Single substitutions in a nanobody designed against a DjlA-type domain

The target is a co-chaperone DjlA N-terminal domain-containing protein from Robiginitomaculum sp.

Target sequence: MQMFDRLRRLFVPASKLDPANDRNDARVCSIALLVEAALSDGIYADIEQEKILDVIEQSFELKGEAAALLLDQAEERAEMAVDHYSFTRSIKKYMPKAERIGLIGHLWDVTFADGEESPFEDAFIRRVAALLAVTDHERAEAKRAAQSRSDTP

Starting nanobody, numbered sequentially along the chain: DVQLVESGGGLVNPGGSLRLSCAASGRTTLVRIMGWFRQAPGKEREFVVAISVSGRTEDAVSLEGRFTISRDNAKNTVYLQINSLRPEDTAVYYCASIRFRRGADWSDEDNVAYWGQGTLVTVSS

Modelled complex:
Amino acid sequence: MQMFDRLRRLFVPASKLDPANDRNDARVCSIALLVEAALSDGIYADIEQEKILDVIEQSFELKGEAAALLLDQAEERAEMAVDHYSFTRSIKKYMPKAERIGLIGHLWDVTFADGEESPFEDAFIRRVAALLAVTDHERAEAKRAAQSRSDTP
Amino acid sequence: DVQLVESGGGLVNPGGSLRLSCAASGRTTLVRIMGWFRQAPGKEREFVVAISVSGRTEDAVSLEGRFTISRDNAKNTVYLQINSLRPEDTAVYYCASIRFRRGADWSDEDNVAYWGQGTLVTVSS
């Protein structure tokens, strides 16, 4: 009599049964890390918010309301989190390494948006890279690529 | 830069209803949390209600559910339905765009990025 278990699953919201939901969770966690990088003093600047929206548009091909909804979800997730470890677990589980390296580059894109690099931001990104199993070489290349994007209008 | 323009204020009898609107223009991608504050004569401005892009709401407990916010994301517009109006609801109602902040309290005016000019609601006694 396992029919009832199958019927119970039919009444679970479609978002929980959709494989795209797991990819969307990793997207939310990825953007939550970008928000955390920007929130060094608890409030992030408009230019950092715009950069995060640019990353959403470029990396996930979302625009307008859809990008705003994803950012809203990421901000909510960042507010609820007690540490960054929960974000990196989801990302590592569902994102290929190439995309995780790309995310490290995007953390640098957000950091460079206000024109300042600090030892705190560098230490944060190194810790995130370690948790995502991104090597020192891959992190360095991602930083150089991000610097090149920042230098090119 | 973002501009917020309120409309729908006016004079109303006790027990009546009003619907306020606030339209955002300019860099509307920066407008995610929108809400309403009000300032009665001789009092401090106070939080009324706010709504996120996804439709999550937060309201002042003291308002007893008489204030309902809704949002049309396509028009970058929020609406405030005020029911069962009382003389103590007389105030200037301000539309607000609220920044995300860690541990955010949407009722904290320090988190407001942009204000409207306000619209007056007068409830006759």
């Amino acid at each position: 009599m396992q029919m009832f278990d199958r019927l119970r699953r039919l009444f679970v919201p479609a978002s929980k049964l959709d494989p795209a939901n797991d990819r969307n969770d990793a997207r939310v966690c990825s953007i939550a890390l970008l928000v955390e990088a920007a929130l060094s003093d608890g409030i992030y600047a408009d230019i950092e918010q715009e950069k995060i929206l640019d990353v959403i548009e470029q990396s996930f091909e979302l625009k307008g309301e859809a990008a705003a909804l994803l950012l809203d979800q990421a901000e909510e997730r960042a507010e609820m989190a007690v540490d960054h470890y929960s974000f990196t677990r989801s990302i590592k589980k569902y994102m290929p390494k190439a995309e995780r390296i790309g995310l490290i580059g995007h953390l640098w894109d957000v950091t460079f948006a206000d024109g300042e690099e600090s030892p705190f931001e560098d230490a944060f990104i190194r810790r995130v890279a370690a948790l995502l199993a991104v090597t020192d070489h891959e992190r360095a290349e991602a930083k150089r690529a991000a610097q090149s994007r920042s230098d090119t209008p | 830069d973002v501009q917020l323009v309120e409309s729908g204020g006016g004079l109303v009898n006790p027990g009546g209803s009003l619907r306020l609107s606030c339209a955002a223009s300019g860099r509307t991608t920066l407008v995610r949390i929108m809400g309403w504050f009000r300032q009665a004569p001789g009092k401090e401005r106070e939080f009324v209600v706010a709504i996120s892009v996804s439709g999550r709401t937060e309201d002042a407990v003291s308002l007893e559910g008489r204030f309902t916010i809704s949002r049309d994301n396509a028009k970058n517009t929020v609406y405030l339905q005020i029911n069962s109006l009382r003389p103590e609801d007389t105030a200037v109602y301000y539309c607000a765009s609220i920044r995300f902040r860690r541990g955010a309290d949407w009722s904290d005016e320090d988190n407001v990025a942009y204000w409207g000019q306000g619209t007056l609601v007068t409830v006759s006694s």

All structures and outcomes here are computed rather than measured, with each effect judged by how a predicted interface scores before and after the change.

The first variant carries Y114R, in the binder's CDR3, and is about level with the starting design by the score. Tyrosine forms a hydrogen bond with target D46, whereas arginine keeps no lasting contact with the target, despite a charge that complements aspartate. The hydrogen bond therefore seems dispensable, and the starting design remains the incumbent, the best design so far.

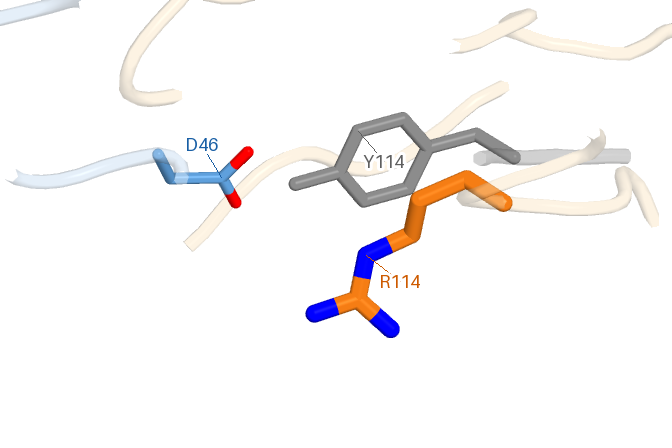
Y114R beside target D46, with the old side chain in gray, the new one in orange and the target in blue. Only one of the repeated predictions is pictured each time, with dashes for its possible hydrogen bonds; the text goes by what most predictions agree on, which may be fewer bonds.

F100H, also in CDR3, is inferior by the score. Phenylalanine lies against target L39, Y44, E75 and E79, and with histidine the model cannot place the binder reliably. A smaller, more polar ring is probably a poorer partner for the leucine, the tyrosine and the carbon stems of the glutamates. F100 stays.

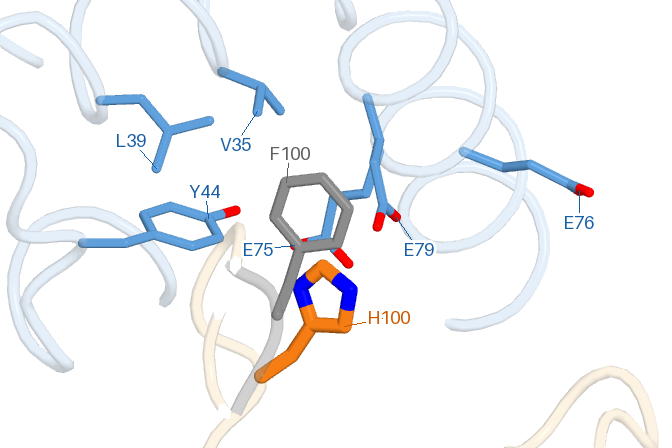
F100H among target V35, L39, Y44, E75, E76 and E79.

The CDR2 substitution S54G is expected to help. Serine makes a hydrogen bond with target D72, and glycine makes one with the same residue through its backbone. Losing the side chain may let the loop sit more comfortably against the target helix, since glycine takes little room and permits backbone angles that other residues resist. This variant becomes the incumbent.

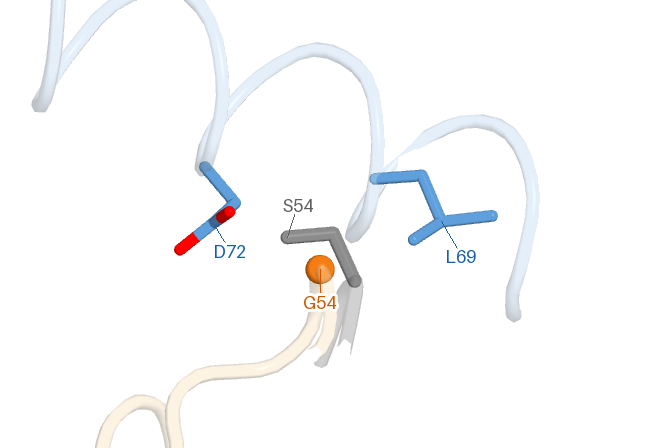
S54G with target L69 and D72.

A104L, in CDR3, makes no appreciable difference. Alanine only grazes target E79, and leucine does the same. The larger nonpolar side chain apparently finds nothing further to cover, and the incumbent keeps its alanine.

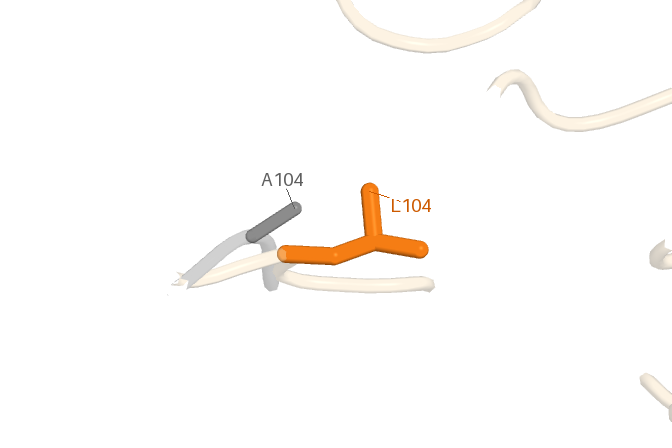
A104L, with no target residue near enough to be drawn.

R32F, in CDR1, is expected to hurt severely. The incumbent's arginine forms a hydrogen bond with target Q49, rests against Q49 and L71, and makes a salt bridge with E75. It thus uses both its hydrocarbon stem and its charged tip. Phenylalanine offers nonpolar surface but can supply neither polar interaction, which may be why the variant has no dependable predicted placement. It is discarded.

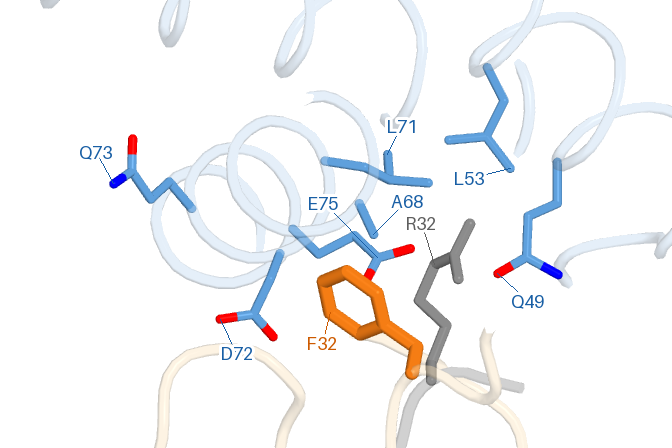
R32F laid onto the earlier design's pose, near target Q49, L71, D72 and E75.

With V53K in CDR2, the design is inferior to the incumbent. Valine fits against target A68, L69 and D72, while lysine keeps only D72, with which it forms a salt bridge, and the binder shifts on the target. In the new position, binder R32 gains salt bridges with D72 and E79 and lies along E75, but no longer rests against Q49 and L71. Binder L30 also loses its contact with target E50. The added charge pairs seem not to repay the lost close fit, even on so acidic a surface, and V53 is retained.

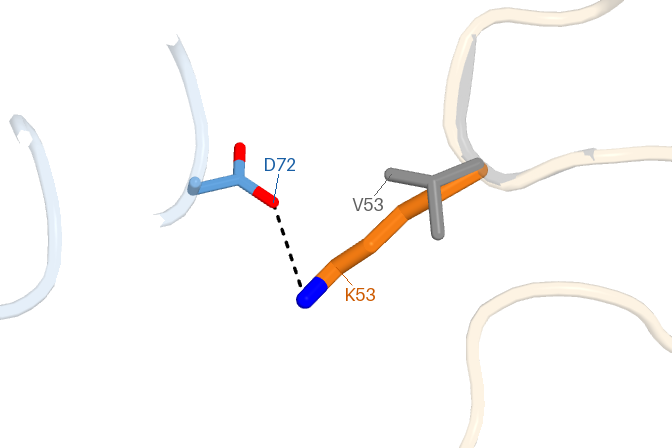
V53K and target D72, with the old binder laid onto the new pose.

The next variant, F100S, is far inferior by the score. Serine is too short to span the surface that phenylalanine covers across target L39, Y44, E75 and E79, and the binder's position becomes uncertain. Histidine, which preserves a ring, costs less, so both bulk and nonpolar character appear to count at this CDR3 position. The incumbent is unchanged.

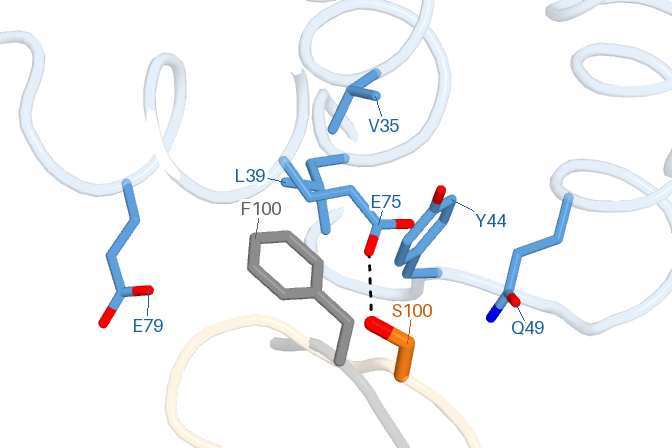
F100S among target V35, L39, Y44, Q49, E75 and E79.

A large penalty is predicted for R32E. The arginine's network with target Q49, L71 and E75 gives way to a complex that cannot be modelled with confidence. Glutamate would bring a negative charge close to target E75 and D72, so repulsion is plausible. It cannot be the whole account of this position, however, because neutral phenylalanine also fares very badly. The arginine is kept.

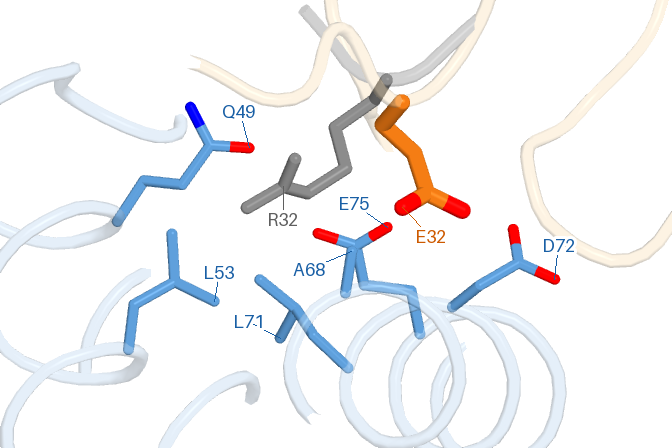
R32E laid onto the earlier design's pose, near target Q49, L71, D72 and E75.

R32Y is likewise expected to hurt greatly. Tyrosine has a hydroxyl that could in principle replace the hydrogen bond to target Q49, but it cannot form the salt bridge with E75, and again no reliable arrangement emerges. All three replacements lack arginine's positive charge and its long, flexible reach, which suggests that the site depends on one or both. R32 remains.

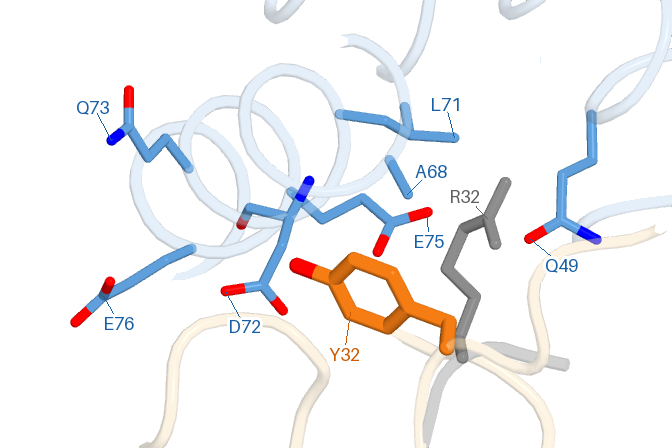
R32Y laid onto the earlier design's pose, near target Q49, L71, D72 and E75.

L30N, in CDR1, proves far inferior to the incumbent. Leucine rests against target D46 and E50, whereas the asparagine variant has no well-defined placement. Although these neighbors are acidic, a polar amide of similar size does not stand in for leucine. The site probably rewards a nonpolar surface laid along their carbon atoms, and the substitution is dropped.

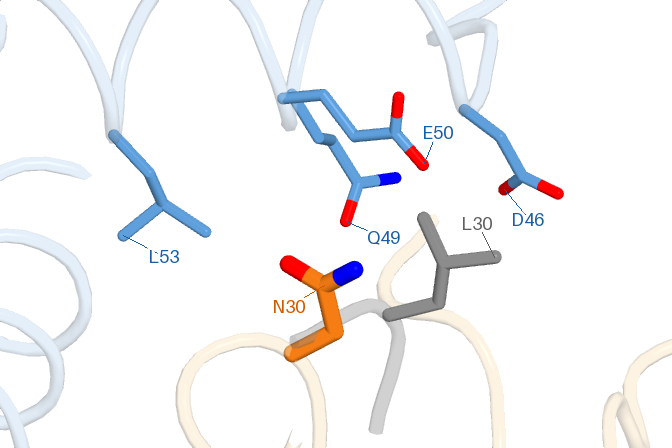
L30N with target D46, Q49, E50 and L53.

G103Y, in CDR3, leaves the score essentially where it was. Glycine merely brushes target E79, and tyrosine makes full contact with it. At the same time, binder F100 loses its own contact with E79 and binder Y114 loses its hydrogen bond to target D46. The new ring seems to redistribute contacts without adding to the overall fit, so it is not adopted.

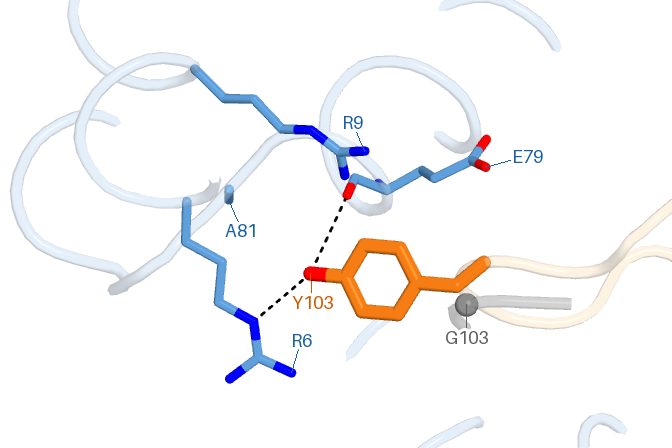
G103Y with target R6, R9, E79 and A81.

The variant with V31A, in CDR1, is superior by the score. Neither valine nor alanine makes a persistent contact with the target, but their neighbors in the loop rearrange. Binder R27 now lies against target E50, T29 against G64 and L30 against Q49, while L30 gives up its contact with E50 and R32 no longer rests against Q49. The effect appears indirect, with the smaller residue perhaps letting CDR1 settle differently on the target. V31A joins S54G in the incumbent.

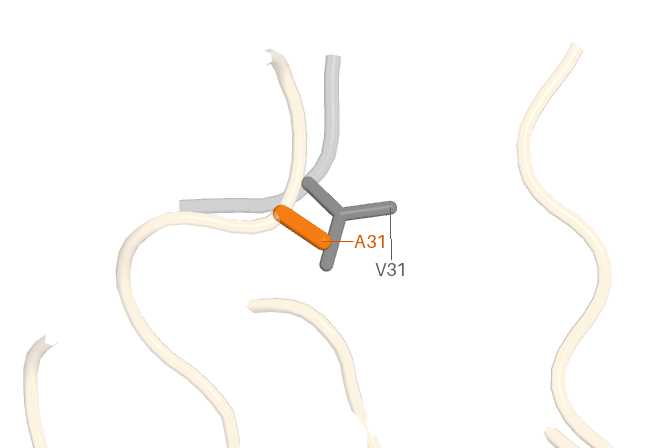
V31A, with no target residue within drawing range.

A104L, now made on this new incumbent, is expected to help. Leucine still makes only glancing contact with target E79, as alanine does. Elsewhere, binder R56 gains a salt bridge with target D72 and binder R99 gains one with D46, while binder R102 loses a hydrogen bond to the backbone of target A78. The leucine's own contacts do not explain the gain, which may come from a small adjustment of CDR3. The same substitution was neutral before V31A, so its value seems to depend on the rest of the design. It is carried forward.

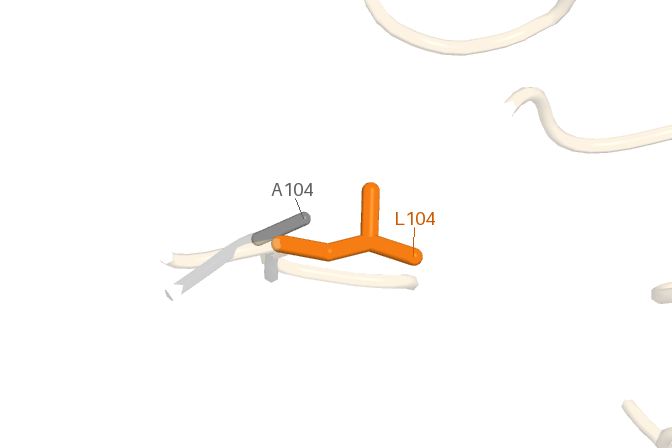
A104L in the design containing V31A, with no target residue close enough to show.

By the score, L30T is far inferior. Threonine touches the same target residues as the incumbent's leucine, namely D46, Q49 and E50, but binder T29 loses contact with target L53 and binder R32 with target D72. A shorter, more polar side chain may cover the site less well and give the neighboring residues less support. Asparagine and threonine together point to a need for leucine's nonpolar bulk, and L30 is preserved.

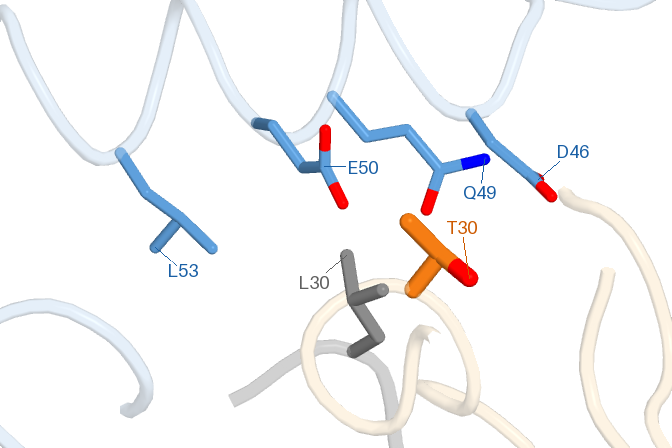
L30T with target D46, Q49, E50 and L53.

R99M, in CDR3, is expected to hurt substantially. Arginine donates a hydrogen bond to the backbone of target Y44, in a loop, and forms a salt bridge with D46. Methionine is also long and flexible, but it lacks the charged, hydrogen-bonding tip and holds no stable contact with the target. The loss of those polar interactions is the likely cause, and the incumbent stands.

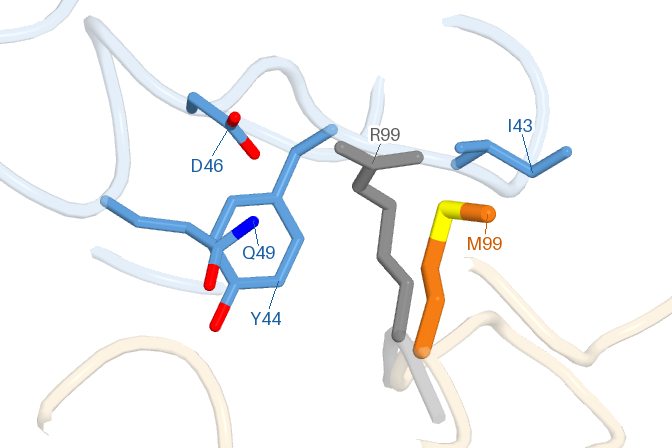
R99M with target I43, Y44, D46 and Q49.

The best design overall combines S54G, V31A and A104L. It is far superior to the starting design by the score, and its interface is predicted with confidence.

Final nanobody: DVQLVESGGGLVNPGGSLRLSCAASGRTTLARIMGWFRQAPGKEREFVVAISVGGRTEDAVSLEGRFTISRDNAKNTVYLQINSLRPEDTAVYYCASIRFRRGLDWSDEDNVAYWGQGTLVTVSS

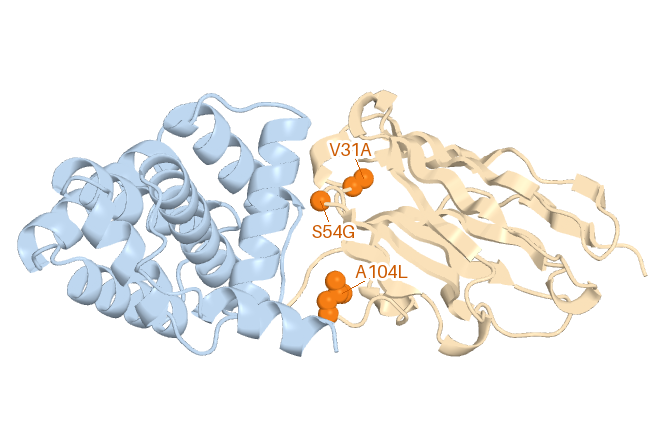
The whole final complex, with the target in pale blue, the binder in pale orange and the side chains that differ from the start as orange spheres.

Against this largely acidic surface, the predictions favor well-placed arginines interspersed with nonpolar side chains. Binder position 32 calls for arginine, to reach target Q49 and E75 while lying along L71, and position 99 for arginine, to engage D46 and the Y44 backbone. Position 100 favors a large nonpolar ring over target L39 and Y44, position 30 a leucine against D46, Q49 and E50, and position 53 a compact nonpolar residue against A68 and L69. Binder R27, R56 and R102 add salt bridges with target E50, D72 and E76, and E36, respectively, though their importance is untested. The modelled fit also benefits from glycine at 54, whose backbone meets target D72, and, apparently indirectly, from alanine at 31 and then leucine at 104. Positions 103 and 114 tolerate the replacements tried.

The predictions argue against aromatic or acidic residues at 32, removal of the charged tip at 99, and smaller or more polar residues at 30 and 100. They also disfavor lysine at 53, where an extra salt bridge comes at the expense of the existing nonpolar fit.